# Changes to a minibinder against an SRPBCC family protein

The target is an SRPBCC family protein from Actinomycetes.

Target sequence: MTWSRRHSQLTTATAAQLWERWTDLDSWPIDDPDVEWAQVGRAVAPGAIGTVKNHGTPAQKIEFTRVERERAMDFVIRLPLATLTITHDLEPAAGGIRVTHGVVLDGPLHQLYARVVGVKLARGLPVVVRNVTAGALQGGKA

Starting binder sequence: GIKVDIDGKYSAKQLYDFLKQYRKAAKMLLMFASPELQKEIKKLLKELEEYAKKREKEEKKKQ

Computed backbone of the complex, before any changes:
């Protein structure tokens, strides 16, 4: 019982640059127009708990699940009768790295959550992926 | 419409437990759903309540 959408983009950014961008939650509001702020209580690792505040909605707890340095990072939002997973994957490709972000809804109410929130999240994936790759290439200007 | 497949696989207790969770989902989803989806969410709530009551009556008749 799964609904999913994904968006991919090729980039010349390195895996390390992309990893740094993904795991720096202070950059999330820069890269994702829907995010007001985000934070995590410790380094991003499997089981780490954080919070994301989107504009116009209550803050929501997130849990990092799949965290594979410079390759993959997922976090979940647990909902009544569903799980929302935001996936992030890097894959070697001709000319650089293929960056893929995904939205996955699993559980008995996945279709309902997809209609209410999932389609909107998926519609935003191209903008977020573009902003992440642009930000990764700039190196954070630290 | 919204469909949930519960074609007699569940006890009244399991249906009431599911309904408790569905009420939590509905409370959150109604904040963001379009008017059309709000109607569908409320309709499913009513259908689940009626189905759970029906299963409860069936189970009591077998006692």
């Amino acid at each position: 019982m799964t609904w999913s959408r994904r968006h991919s983009q090729l980039t010349t950014a390195t895996a390390a640059q992309l990893w740094e961008r993904w795991t720096d939650l202070d950059s999330w509001p820069i890269d994702d127009p829907d995010v007001e702020w985000a934070q995590v209580g410790r380094a991003v690792a499997p089981g780490a708990i954080g919070t994301v505040k989107n504009h116009g909605t209550p803050a929501q707890k997130i849990e990092f699940t799949r965290v594979e340095r410079e390759r993959a990072m997922d976090f979940v939002i647990r909902l009544p009768l569903a799980t929302l997973t935001i996936t992030h994957d890097l894959e070697p490709a001709a000319g650089g790295i293929r960056v893929t972000h995904g939205v996955v809804l699993d559980g008995p109410l996945h279709q309902l959550y997809a209609r209410v929130v999932g389609v909107k999240l998926a519609r935003g994936l191209p903008v977020v992926v573009r902003n992440v790759t642009a930000g990764a290439l700039q190196g954070g200007k630290a | 419409g919204i469909k949930v497949d519960i074609d007699g696989k569940y006890s009244a207790k399991q249906l009431y437990d599911f309904l408790k969770q569905y009420r939590k989902a509905a409370k959150m989803l109604l904040m963001f759903a379009s008017p059309e989806l709000q109607k569908e969410i409320k309709k499913l709530l009513k259908e689940l309540e009626e189905y759970a009551k029906k299963r409860e009556k069936e189970e009591k008749k077998k006692q």

All structures and binding outcomes here are computed, not measured.

## M31D

I only have budget for designs predicted to improve binding. Does M31D qualify?

Prediction: It doesn't; binding is about flat. Binder Met31, in helix 1, rests against target Pro58, whereas aspartate finds no steady partner. Binder Ala33 also loses touch with target Val116, so neither contact seems essential. The parent sequence, meaning the best design so far, remains the starting one.

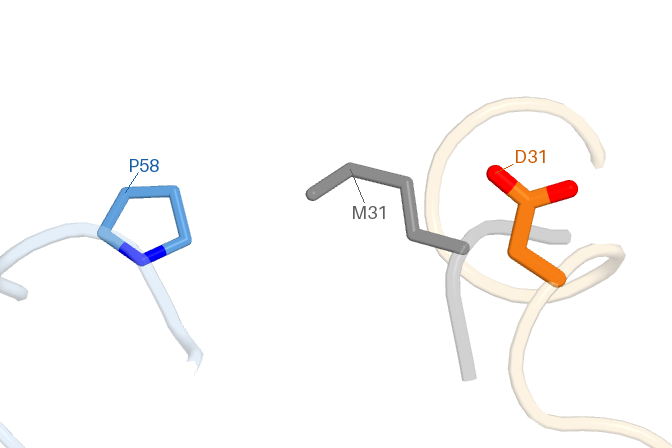
M31D beside target Pro58, with the old side chain gray, the new one orange and target residues blue. Here and below, any dashes link polar atoms that lie close in one sampled model; a bond that most other predictions lack is treated as absent in the text.

## M28S and L37Y

Should I expect M28S with L37Y to boost binding?

Prediction: No, expect a steep decline. In the parent sequence, Met28 meets target Tyr113, and Leu37, in helix 2, lies against target Arg115 and Val116. The new design cannot be placed reliably. Serine may offer too little nonpolar surface, or tyrosine too much bulk.

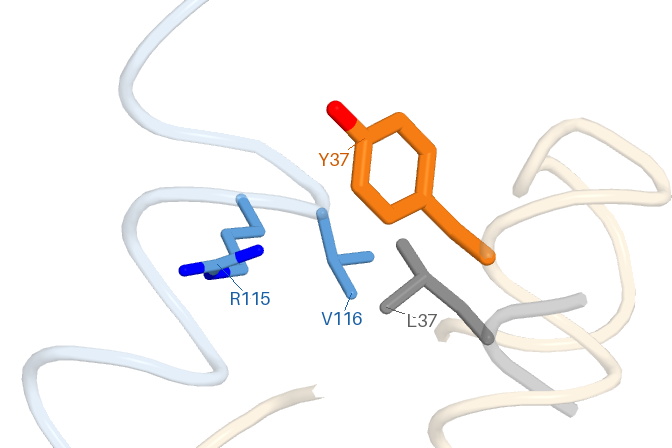
L37Y with target Arg115 and Val116.

## A25L

Consider A25L. Does it raise, lower, or preserve predicted binding?

Prediction: It lowers it sharply. Binder Ala25 sets its methyl group from helix 1 against target Pro80. With leucine, no dependable bound arrangement emerges, which suggests too little room for a branched side chain.

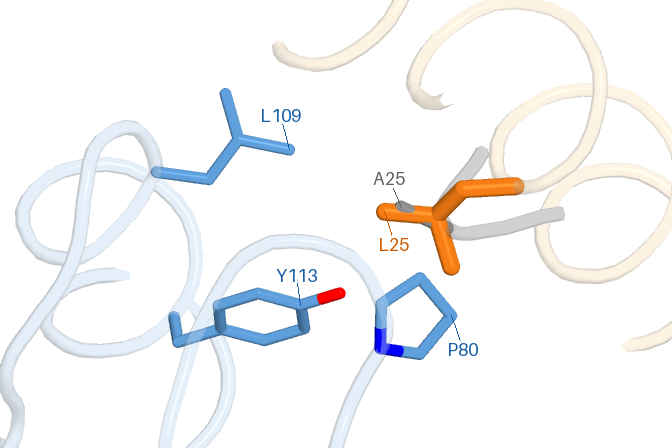
A25L with target Pro80, Leu109 and Tyr113.

## A25R

If A25R were made, would you expect a stronger or weaker binder?

Prediction: Much weaker. Alanine's fit against target Pro80 gives way to an uncertain placement. Arginine brings charge to a largely nonpolar patch, but since leucine also fares badly, size is the likelier shared problem.

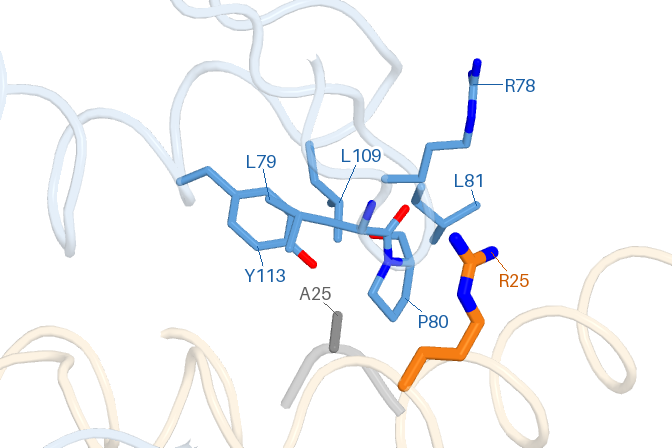
A25R laid onto the parent's pose, with target Arg78, Leu79, Pro80, Leu81, Leu109 and Tyr113.

## L29W

My budget covers only predicted gains in binding. Does L29W qualify?

Prediction: It doesn't; binding falls a long way. Binder Leu29, in helix 1, nestles among Leu112, Tyr113 and Val116 on a target helix. Tryptophan leaves the complex without a trustworthy arrangement. Although hydrophobic, its broad, rigid rings probably overfill a site that suits leucine.

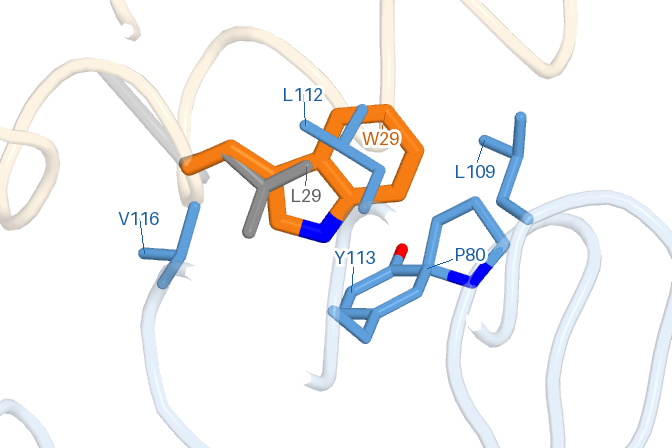
L29W laid onto the parent's pose, with target Pro80, Leu109, Leu112, Tyr113 and Val116.

## Y51K

Should I expect Y51K to boost binding?

Prediction: Yes, a large boost is likely. Neither tyrosine nor lysine at this helix 2 position touches the target steadily, so contacts don't explain the gain. Lysine favors helices and is comfortable in water, which might help the binder's own fold. Y51K joins the parent sequence.

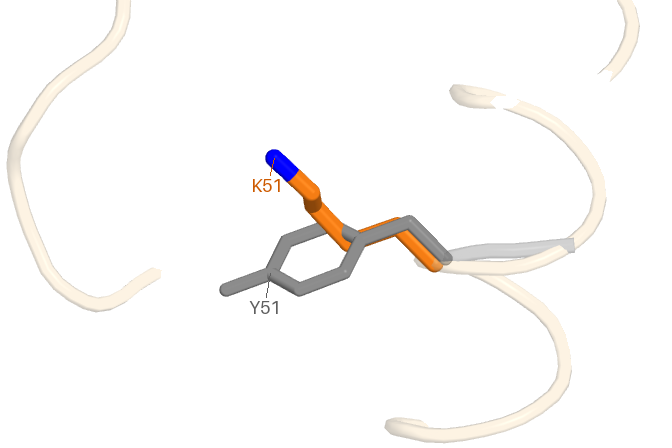
Y51K, with no target residue close enough to draw.

## K3Y and I41W

Consider K3Y with I41W. Does the pair raise, lower, or preserve modelled binding?

Prediction: It lowers it greatly. Binder Lys3, in the opening loop, only grazes target Pro108 and Gln111, while binder Ile41, in helix 2, presses on target Leu112. With both aromatics, the binder's position becomes uncertain. Crowding at Leu112 is plausible, though neither change is tested alone.

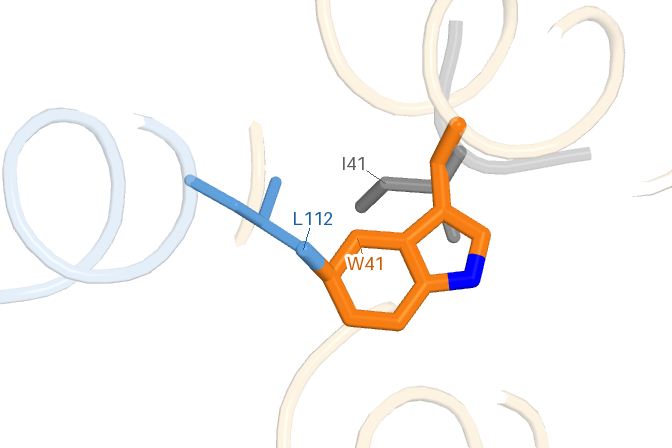
I41W with target Leu112.

## D5L and Q21M

If D5L and Q21M were made, would you expect a stronger or weaker binder?

Prediction: Neither; it is comparable to the parent sequence. Replacing the binder's loop residue Asp5 removes its contact with target Met1. In helix 1, Met21 keeps glutamine's contact with target Leu81 and adds Pro80, while binder Ile2 shifts from target Leu112 to Leu109. Gains and losses may cancel, and neither change is kept.

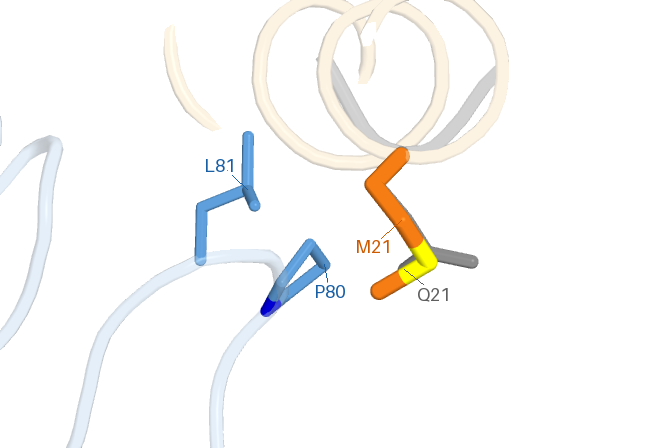
Q21M with target Pro80 and Leu81.

## M31P and L37I

I can only pay for designs expected to bind better. Does M31P with L37I qualify?

Prediction: It qualifies; binding goes up. Binder Met31 has no steady target contact in this parent sequence, nor does proline. Binder Ile37 meets target Arg115 and Val116 just as leucine does, so the contacts leave the gain unexplained. Proline may stiffen the end of helix 1, or isoleucine may fit more snugly. Both changes are carried forward.

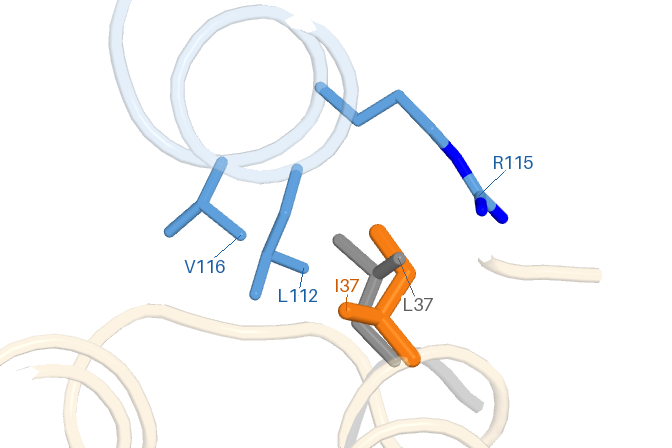
L37I with target Leu112, Arg115 and Val116.

## Y22F and K24E

Should I expect Y22F with K24E to boost binding?

Prediction: No, expect a decline. Both helix 1 positions keep their partners, 22 with target Leu109 and 24 with target Pro80, and binder Val4 even gains a contact with Leu109. Packing alone doesn't account for the loss. The missing tyrosine hydroxyl or the reversed charge could be responsible.

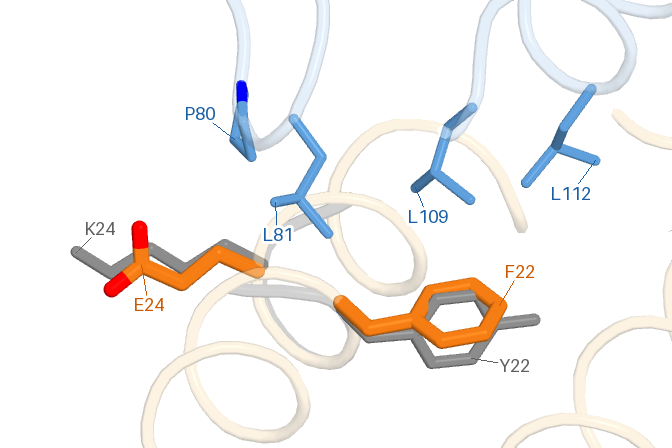
Y22F and K24E with target Pro80, Leu81, Leu109 and Leu112.

## Y16R and E47K

Consider Y16R with E47K. Does the pair raise, lower, or preserve predicted binding?

Prediction: It roughly preserves it. Binder positions 16, in helix 1, and 47, in helix 2, have no lasting target contact before or after. The added positive charge apparently matters little there, and the parent sequence stays as it is.

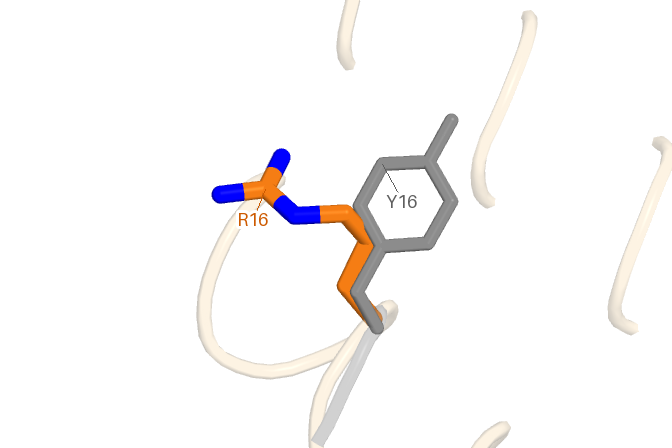
Y16R, with no target residue near enough to show.

## K3A and F18Y

If K3A and F18Y were made, would you predict a stronger or weaker binder?

Prediction: Neither; it is much as before. Alanine gives up binder Lys3's faint touch on target Pro108 and Gln111. In helix 1, Tyr18 lies against target Leu81 as phenylalanine does, suggesting that the shared ring is what counts. Neither change is adopted.

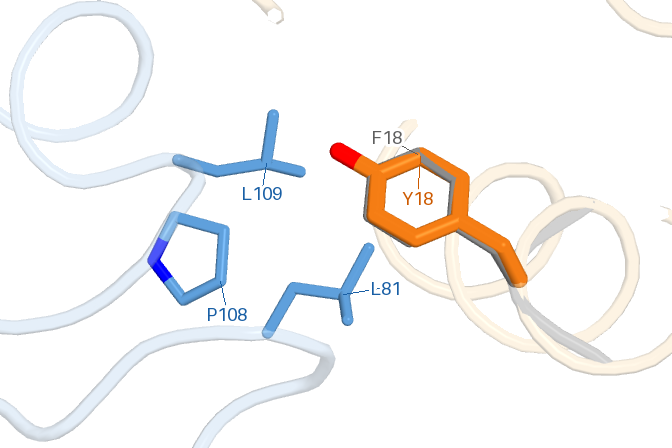
F18Y with target Leu81, Pro108 and Leu109.

## Y22F and I37V

I only have budget for predicted improvements. Does Y22F with I37V qualify?

Prediction: It doesn't; binding goes down. Binder Phe22 still meets target Leu109. Valine, one carbon smaller than isoleucine, trades firm contact with target Arg115 and Val116 for a light brush with those two and Leu112. Looser packing may hurt, but Y22F also appears in an earlier decline and could contribute.

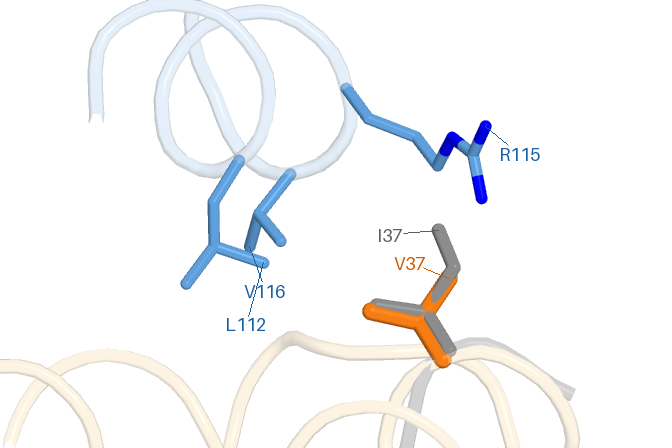
I37V with target Leu112, Arg115 and Val116.

## F32W and I37E

Should I expect F32W with I37E to boost binding?

Prediction: No, a decline is likely. At the end of helix 1, Trp32 keeps phenylalanine's contact with target Thr57, adds Val117 and Lys120, and forms a backbone hydrogen bond with Lys120. Binder Glu37 stays against target Val116 and makes a salt bridge with Arg115. These richer contacts don't explain the loss; the cost of partly burying a charge may outweigh them.

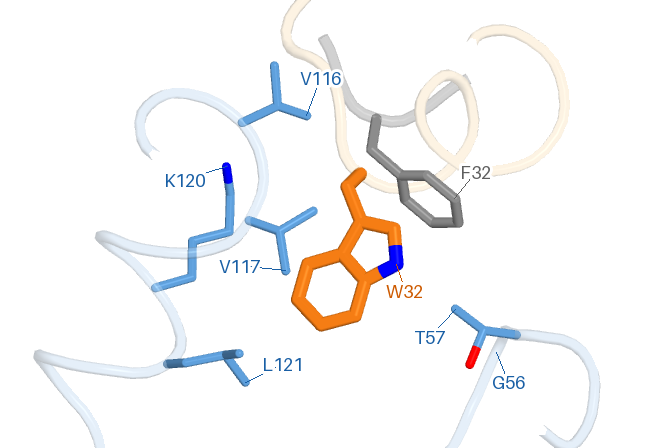
F32W with target Gly56, Thr57, Val116, Val117, Lys120 and Leu121.

## K54E and K61E

Consider K54E with K61E. Does the pair raise, lower, or preserve computed binding?

Prediction: It more or less preserves it. Neither helix 2 position engages the target steadily, as lysine or as glutamate, which probably explains why reversing both charges does so little. The parent sequence keeps its lysines.

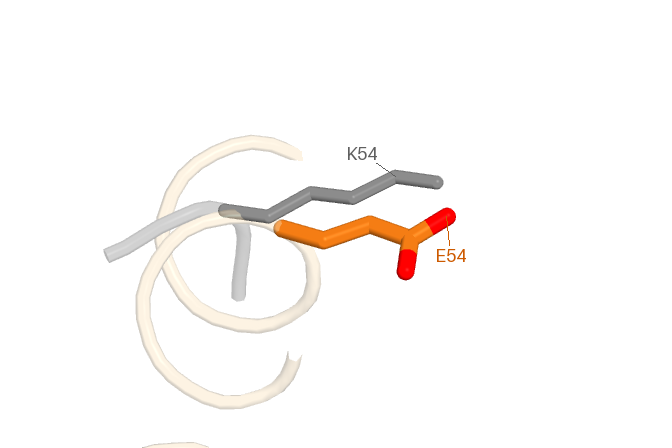
K54E, with no target residue within drawing range.

## G8P and L45D

If G8P and L45D were made, would you expect a stronger or weaker binder?

Prediction: Stronger. Neither loop position 8 nor helix 2 position 45 holds a target contact before or after, yet the interface shifts. Binder Ile2 gains target Gln111 and Arg115, and binder Lys3 gains a backbone hydrogen bond with Gln111. Meanwhile, binder Ile37 loses target Val116, and binder Glu40 loses its salt bridge to target Arg115.

Replacing flexible glycine with proline may steady the opening loop, although aspartate's share cannot be separated out. Both changes enter the parent sequence.

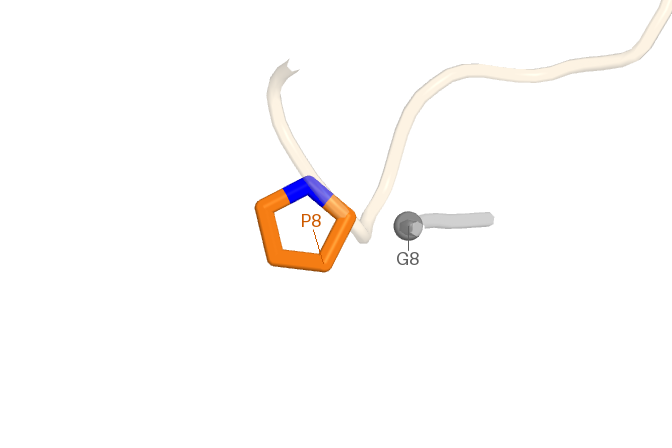
G8P, with no target residue close enough to appear.

## K3P and I37V

My budget is only for designs predicted to bind better. Does K3P with I37V qualify?

Prediction: It doesn't; binding drops steeply. Binder Lys3's packing and hydrogen bond with target Gln111 disappear, and proline merely skims target Pro108. Binder Ile2 lets go of target Gln111 and Arg115, and binder Asp5 of target Pro108. Binder Val37 lacks isoleucine's hold on Arg115. Proline, with its restricted backbone and no amide hydrogen, may disrupt the loop, while valine may add to the loss. Neither is kept.

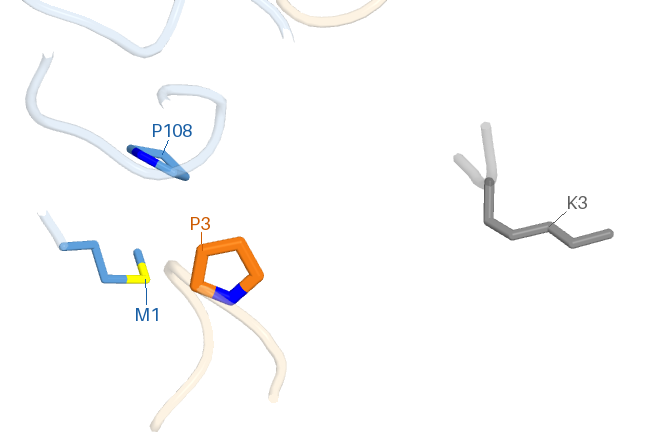
K3P with target Met1 and Pro108, the parent laid onto the new pose.

## Which design ranks highest?

The best design carries G8P, M31P, L37I, L45D and Y51K. It is predicted to bind far better than the starting sequence, with a confidently modelled interface.

Final binder sequence: GIKVDIDPKYSAKQLYDFLKQYRKAAKMLLPFASPEIQKEIKKLDKELEEKAKKREKEEKKKQ

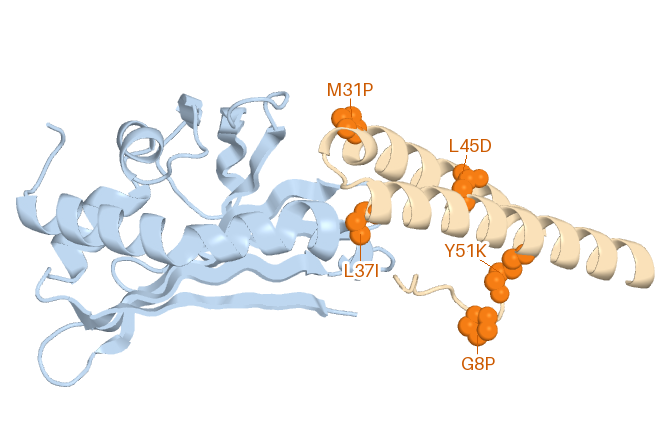
The final complex, with the target pale blue, the binder pale orange and side chains that differ from the start as orange spheres.

## What does this target want from a binder?

The predictions favor closely fitted, mostly nonpolar packing. Against the target helix, binder Leu29 meets Leu112, Tyr113 and Val116, supported by binder Ala33, Ile37 and Ile41. Medium aliphatic side chains appear to suit positions 29, 37 and 41.

Binder aromatics cover the target's loops: Phe18 on Leu81 and Pro108, Tyr22 on Leu109, and Phe32 on Thr57. Binder Gln21, Lys24 and Met28 lay long side chains against target Leu81 or Pro80. Binder residues 2 to 5 add packing and backbone hydrogen bonds with target Pro108 and Gln111. Away from direct contact, the predictions favor binder Lys51 and, as parts of paired changes, Pro8, Pro31 and Asp45.

They argue most clearly against enlarging binder Ala25 or putting tryptophan at 29. On evidence from pairs only, they also discourage proline at 3, phenylalanine at 22, tryptophan at 41, and valine, tyrosine or glutamate at 37. Extra contacts alone do not ensure better predicted binding.